Interviewer: The target is a bacterial cytochrome c: MDRGVIIYEDFCMNCHLVDGEGVENVIPPLALSDFLMKNREESLKVVKFGQSGKIVVNGKTYNGTMTAMGLTGQEIADVMNYITNSFGNSNAIKFTEQEVLKIEK

The starting antibody Fv, numbered sequentially along each chain, is: VH: EVQLVQSGAEVKKPGSSVKVSCKASGGTFSISVISWVRQAPGQGLEWMGGILPFADLTNYAQKFQGRVTITADESTSTAYMELSSLRSEDTAVYYCARRPSSRSPRPGISWGQGTLVTVSS VL: NFMLTQPHSVSESPGKTVTISCTRSSGKLKGRLLYWYQQRPGSAPTTVIYRVNNPPSGVPDRFSGSIDSSSNSASLTISGLKTEDEADYYCQSYGKYPIDLVFGGGTKLTVL

Co-folded model of the target and the binder:
């Protein structure tokens, strides 16, 4: 079973929805997300440490708070590999636990 | 462990309103989906609506639009469902159900114990 | 905006196997969003299958699930039927949002 899918369903899906679409004007999409696909390190920081303040996703501004979910480094790598290869996204560069562990605030 | 405790049974007259509470424990309340599902005697499960407290995002089944109001109080981790203009066919057991956003040994929905609402003339 | 259709009732003898179907009316059935609940009289529903084919801890592995993309349906299979399996069974999925629960009409299982 793909560990990334289970982590997404358990921690992310309530807000980012089944297909990663988010909620218009409230919760940014993961599906075809320019922020997610063009900002590898910043995307890891969002998941590892949470996010508050303004970000721009697909030309739209979102200004909310996403709390850190308490995921392990391996869980973050697993869910990032799922997200960046789902919902119409494609990513050839696999995330690893070691990469996640190196991310600092 | 996710637990949901609902308010007690009620007997109501037609035309009145009822407000059922659902107190959640365990997990993070604000990013849980709280849904309300009723079951009339001998009938199936009928979704009424739900809320994601974090975004104050609600949705209601078309059948209940205009009569149901679902709210949440994050400070008490409690969701509420109010159904107005009660009719005899609204006699049912009302369940709250929770989809948490956390590590879960039982993924999917956790159910409250149910609240019997009897509407009699 | 879709429906989940289940047979109204099924019956079978102890020790045998029963299968309960759940057919989605429009749009593709998403298996990892397909759950099965058991409800005994006077009790709240409880999960017996999550994500197509996973019984939770405490649910016997004689409960299993499957999906058939060609018929756009899911199935709950209970082997080695016991009298305690007599209950109502509901499939459930999500609409556009996780708030939007869609239930099948329910199937009454009688164990004779």
């Amino acid at each position: 079973m793909d560990r990334g899918v289970i982590i997404y369903e358990d921690f992310c899906m309530n807000c980012h929805l089944v297909d990663g679409e988010g909620v218009e004007n409230v919760i940014p999409p993961l599906a075809l997300s320019d922020f997610l696909m063009k900002n590898r390190e910043e995307s890891l920081k969002v998941v590892k440490f949470g996010q508050s303040g303004k970000i721009v996703v697909n030309g739209k501004t979102y200004n909310g708070t996403m709390t850190a979910m308490g995921l392990t480094g391996q869980e973050i790598a697993d869910v990032m590999n799922y997200i960046t290869n789902s919902f119409g996204n494609s990513n050839a560069i696999k995330f690893t636990e070691q990469e996640v562990l190196k991310i600092e605030k | 462990e996710v637990q949901l405790v609902q308010s007690g049974a009620e007997v109501k007259k037609p035309g009145s309103s009822v407000k059922v509470s659902c107190k959640a424990s365990g997990g993070t309340f604000s990013i849980s989906v709280i849904s309300w599902v009723r079951q009339a005697p001998g009938q199936g499960l009928e979704w009424m609506g739900g809320i994601l407290p974090f975004a104050d995002l609600t949705n209601y089944a078309q059948k209940f639009q205009g009569r149901v109001t679902i709210t949440a109080d994050e400070s008490t981790s409690t969701a509420y469902m109010e159904l107005s203009s009660l009719r005899s066919e609204d006699t049912a057991v009302y369940y709250c159900a929770r989809r948490p956003s956390s590590r879960s040994p039982r993924p999917g929905i956790s159910w409250g114990q149910g609240t019997l609402v009897t509407v009699s003339s | 905006n879709f429906m989940l259709t289940q047979p109204h009732s099924v019956s079978e003898s102890p020790g045998k196997t029963v299968t309960i179907s759940c057919t989605r009316s429009s749009g593709k059935l998403k298996g990892r969003l397909l759950y099965w609940y058991q409800q005994r009289p006077g009790s709240a529903p409880t999960t017996v299958i999550y994500r197509v084919n996973n019984p939770p801890s405490g649910v016997p592995d004689r409960f299993s699930g499957s999906i058939d993309s060609s018929s756009n349906s899911a199935s709950l299979t209970i082997s080695g039927l016991k009298t305690e399996d007599e209950a109502d069974y509901y499939c459930q999925s999500y609409g556009k949002y996780p708030i939007d629960l869609v239930f099948g009409g329910g199937t009454k299982l009688t164990v004779l």

Designer: Every structure and binding outcome here is a computational prediction, and none comes from an assay.

Interviewer: What happens with heavy L52->Y and light P98->Y?

Designer: The design is predicted to bind far worse, so the starting antibody remains the baseline. Heavy L52 originally rests against target C15, and light P98 against target M13, N14 and L17. With the tyrosines, the antibody cannot be placed reliably. Crowding is plausible, but neither mutation can be singled out.

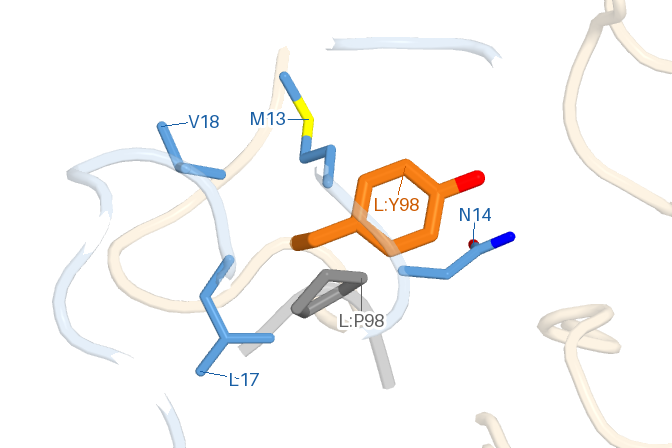
Light P98->Y, with the old side chain gray, the new one orange, and target M13, N14, L17 and V18 blue. Dashes in these pictures mark polar contacts in a single prediction; the discussion ignores those that don't recur across predictions.

Interviewer: What about heavy R99->K and S102->G, in CDR-H3?

Designer: This pair ranks better and becomes the baseline. Lysine keeps arginine's hydrogen bonds to target N14 and the backbone of E9, and adds packing against M13. Glycine keeps the backbone hydrogen bond with target D10, which needs no side chain. Nearby, heavy R103 gains a hydrogen bond to the backbone of target G70, though some contacts elsewhere go. The loop may settle more comfortably, through either mutation or both.

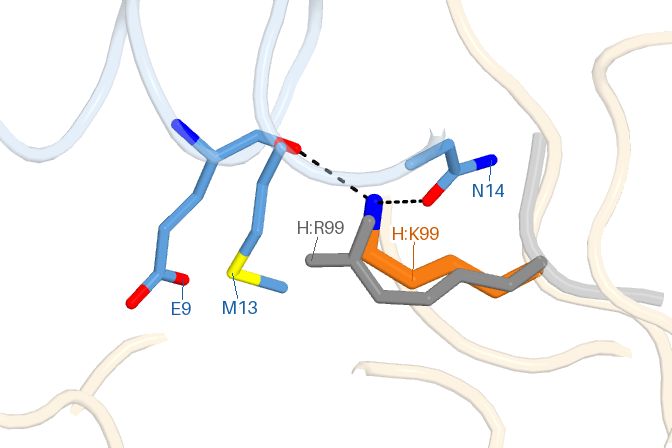
Heavy R99->K with target E9, M13 and N14.

Interviewer: And heavy R103->V with light R32->K and R51->K?

Designer: Predicted binding is much weaker. Heavy R103 lies against target F11, bonds to the G70 backbone and forms a salt bridge with E75, whereas the short, uncharged valine only grazes F11. Light K32 loses arginine's salt bridge to target D19, while light K51 keeps the contacts with target I6 and D10. Losing heavy R103 is a likely cause, though it is not isolated.

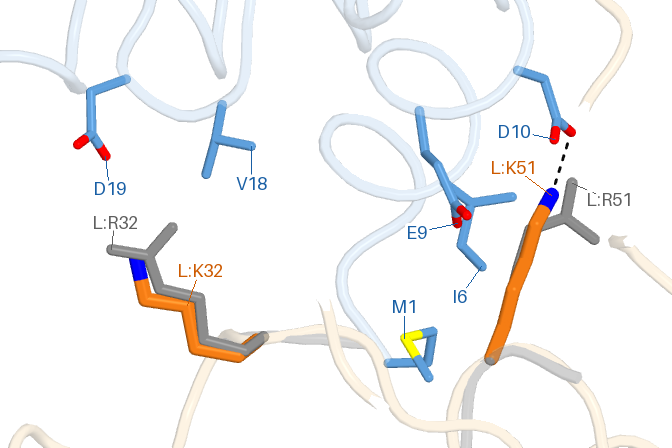
Light R51->K and R32->K with target I6, E9, D10 and D19.

Interviewer: How do light R51->Q and G95->I fare?

Designer: The calculation strongly disfavors them. In CDR-L2, neutral glutamine gives up the packing against target I6 and the salt bridge to D10, which suggests that this acidic helix suits a positive partner. In CDR-L3, isoleucine adds bulk without finding a lasting contact. Heavy K99 also loses its hold on target E9 and M13.

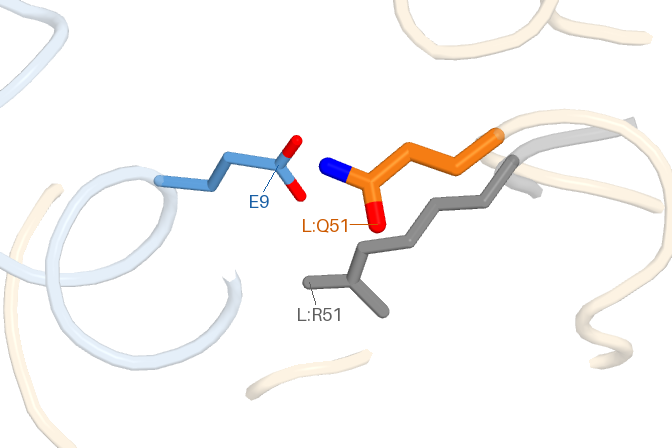
Light R51->Q near target E9, with the old binder laid onto the new pose.

Interviewer: What do light R32->N and D100->N do?

Designer: They are predicted to strengthen binding, and both join the baseline. Light position 32, in CDR-L1, trades its salt bridge with target D19 for packing against V5, and light K30 takes over the bridge. Light position 100 has no stable target contact before or after. Removing its negative charge might help against an acidic surface, but the two effects cannot be separated.

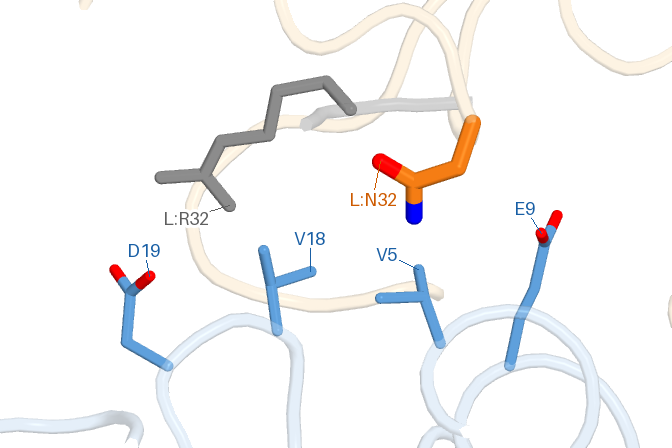
Light R32->N with target V5, E9, V18 and D19.

Interviewer: What about light L33->F with light P98->F?

Designer: That design ranks far worse than the baseline. Light F33 keeps leucine's contacts with target E9 and M13 and adds V18. But where light P98 touches target M13, N14, L17 and V18, phenylalanine holds only L17. Its neighbors suffer too: light K96 loses a salt bridge to target E21, and light Y97 leaves target L17. The larger rings may displace CDR-L3.

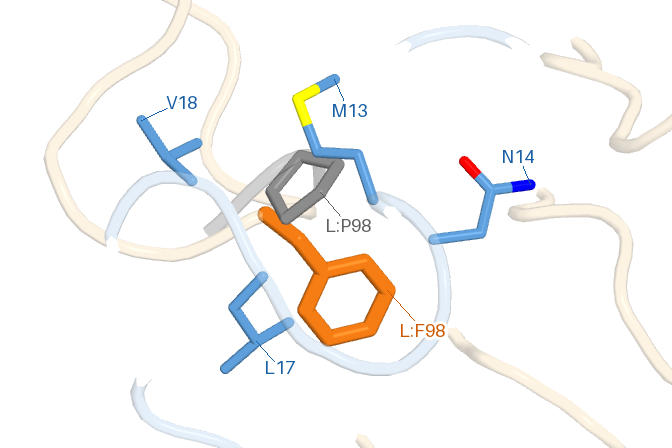
Light P98->F with target M13, N14, L17 and V18.

Interviewer: Suppose heavy I109->P accompanies light L33->F and P98->F?

Designer: Again, predicted binding is far weaker. Heavy position 109 makes no lasting target contact with either side chain. Light F33 adds target V18 as before, and light F98 now keeps target M13, N14 and V18 but loses L17. The bridge from light K96 to target E21 breaks again. With so much packing retained, the contacts only partly explain the drop.

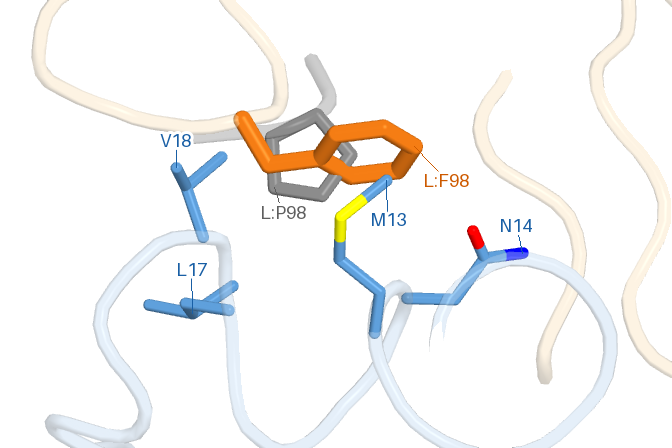
Light P98->F beside target M13, N14, L17 and V18.

Interviewer: How about heavy T28->I and F54->I?

Designer: The design ranks about the same, so the baseline stands. Heavy position 28, in CDR-H1, has no steady partner either way. In CDR-H2, the ring of heavy F54 rests on target I27, while isoleucine only brushes C15, V26 and I27. Contacts elsewhere come and go, and the aromatic ring appears dispensable.

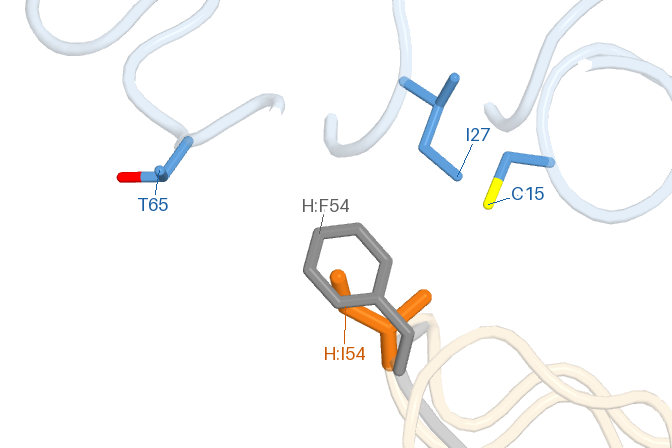
Heavy F54->I with target C15, I27 and T65.

Interviewer: And heavy T28->I and F54->I together with light P98->F?

Designer: Predicted binding is essentially unchanged, and nothing is carried forward. Heavy I28 now reaches target F11, and heavy position 54 shifts from target I27 to T65, M66 and T67, while CDR-H3 loses some contacts. Light F98 retains all of proline's partners. Since adding it leaves the previous outcome much the same, phenylalanine can evidently fit here in some settings.

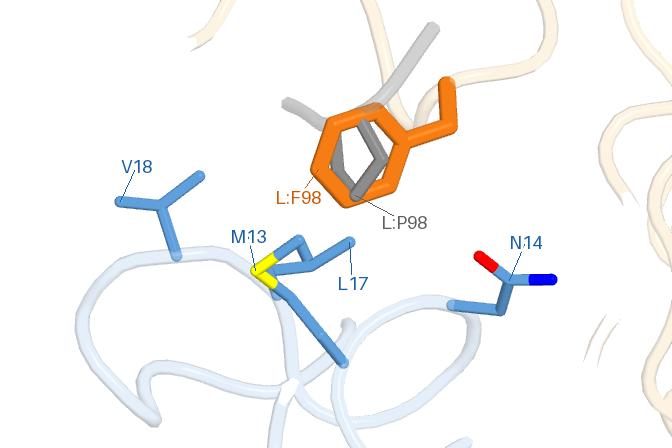
Light P98->F and target M13, N14, L17 and V18.

Interviewer: What comes of light G31->S and L33->F?

Designer: They are predicted to weaken binding. Light position 31 has no stable target contact as glycine or serine. Light F33 adds target V5 and V18 to E9 and M13, but light P98 loses target V18, and light K96 loses its salt bridge. The ring may gain its contacts at the expense of CDR-L3.

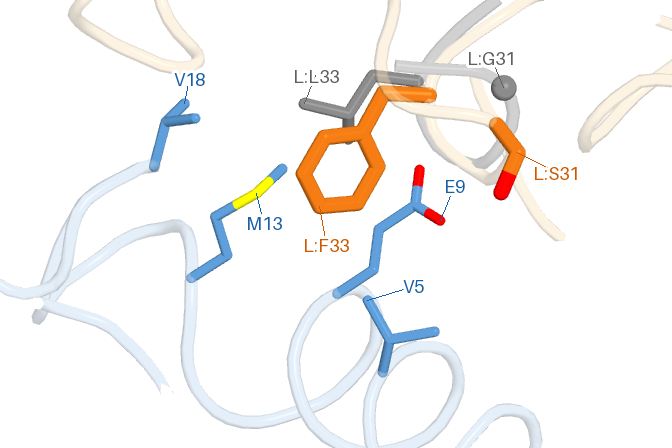
Light L33->F and G31->S with target V5, E9, M13 and V18.

Interviewer: What about heavy R106->N with light N54->K and P98->F?

Designer: This combination ranks worse. Heavy position 106 has no lasting target contact in either form, and light K54 merely skims target M1, where asparagine has no partner. Light F98 keeps only target L17, and heavy K99 also comes off target M13. Thinner packing around that methionine is a possible cause.

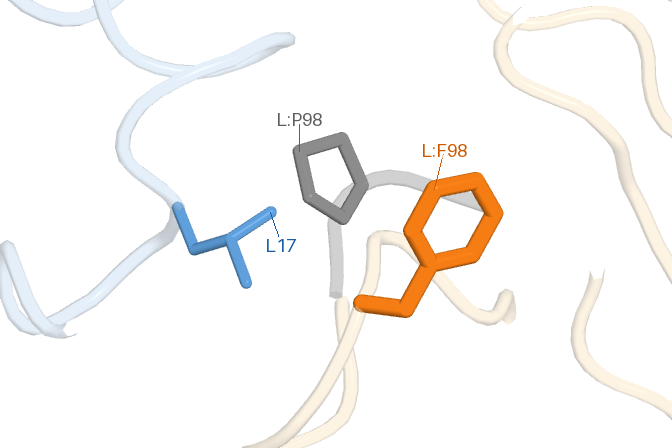
Light P98->F near target L17, with the old binder laid onto the new pose.

Interviewer: And just light N54->K and P98->F?

Designer: The pair is also disfavored by the calculation, so the loss does not require heavy R106->N. Light K54 makes only glancing contact with target I6. Light F98 again holds just target L17, while light K96 and Y97 lose contacts with target E21 and L17, respectively. This points to a poorly seated CDR-L3, although the lysine may contribute.

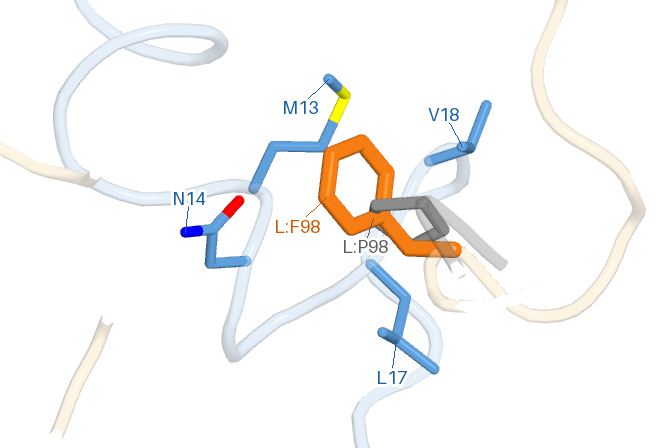
Light P98->F shown with target M13, N14, L17 and V18.

Interviewer: How do heavy V33->A and F54->I do with light G95->D?

Designer: The design is predicted to bind better and becomes the baseline. Heavy V33 packs against target N14 and heavy F54 against target I27, while their smaller replacements only graze N14 and C15, respectively. Light position 95 stays at the fringe of target V18. The gains lie elsewhere: heavy L52 meets target N14, heavy S101 hydrogen-bonds to the backbone of target D10, and light N32 to target E9. Smaller side chains may let the loops resettle, but other contacts vanish, so the explanation is uncertain.

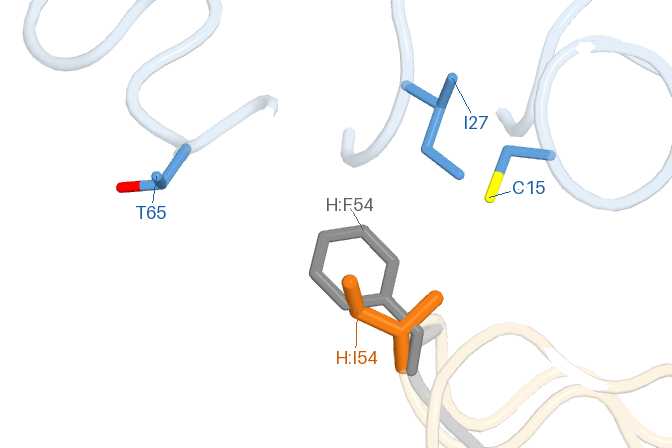
Heavy F54->I beside target C15, I27 and T65.

Interviewer: What happens with heavy K99->R, S101->A and S104->N?

Designer: They rank about level with the baseline, which stays. Arginine keeps the hydrogen bonds to target E9 and N14 but loses the packing against M13. Alanine lacks serine's hydroxyl and loses its bonds to the backbone of target D10 and F11. Heavy position 104 has no steady partner either way. The contacts do not explain why these losses cost so little.

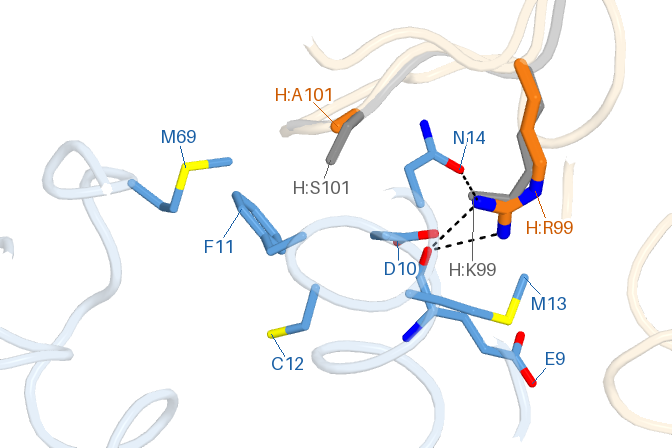
Heavy K99->R and S101->A with target E9, D10, F11, M13, N14 and M69.

Interviewer: And heavy I109->P with light L33->F?

Designer: Predicted binding is weaker. Heavy position 109 still does not engage the target, though proline could alter the base of CDR-H3. Light F33 touches the same target residues as leucine, E9, M13 and V18, while light N32 loses target E9 and heavy S101 loses its bond to target D10. The extra bulk may disturb the fit without adding a partner.

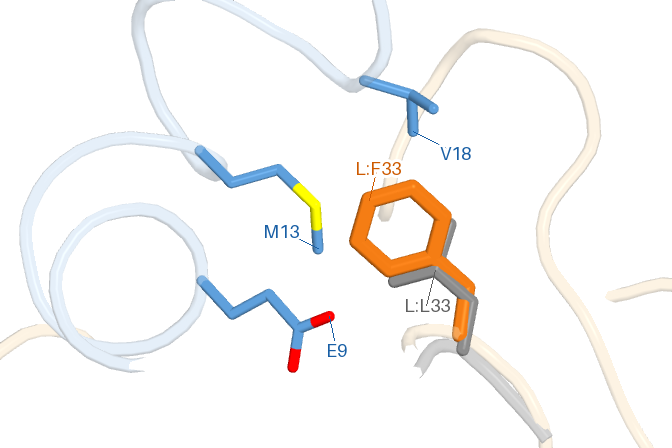
Light L33->F with target E9, M13 and V18.

Interviewer: Which design ranks best overall?

Designer: The one carrying heavy V33->A, F54->I, R99->K and S102->G with light R32->N, G95->D and D100->N. It is predicted to bind far better than the start, and its interface is modelled with confidence. Its sequence is: VH: EVQLVQSGAEVKKPGSSVKVSCKASGGTFSISAISWVRQAPGQGLEWMGGILPIADLTNYAQKFQGRVTITADESTSTAYMELSSLRSEDTAVYYCARKPSGRSPRPGISWGQGTLVTVSS VL: NFMLTQPHSVSESPGKTVTISCTRSSGKLKGNLLYWYQQRPGSAPTTVIYRVNNPPSGVPDRFSGSIDSSSNSASLTISGLKTEDEADYYCQSYDKYPINLVFGGGTKLTVL

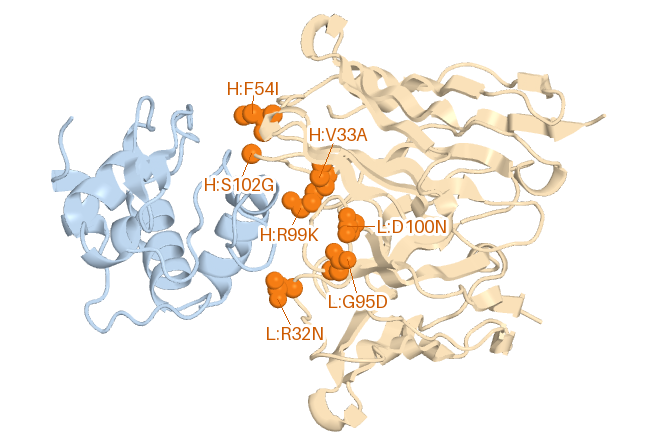
The whole final complex, with the target pale blue, the binder pale orange, and side chains that differ from the start as orange spheres.

Interviewer: So what does this target want from a binder?

Designer: The predictions favor a CDR-H3 that hydrogen-bonds along the target helix from E9 to N14, with lysine or arginine at heavy 99 and small residues at heavy 101 and 102. Around it, they favor positive side chains facing the target's acids: heavy R103 at E75, light R51 at E9 and D10, light K30 at D19 and light K96 at E21. A neutral, polar asparagine serves at light 32.

For the target's hydrophobic M13, L17 and V18, they favor compact light L33 and P98, and heavy 33 and 54 can be as small as alanine and isoleucine. Designs that remove the charge at heavy 103 or light 51 rank far worse, and every design with phenylalanine at light 33 loses ground. Those with an aromatic ring at light 98 at best break even. Because the mutations come in groups, each of these preferences remains an inference.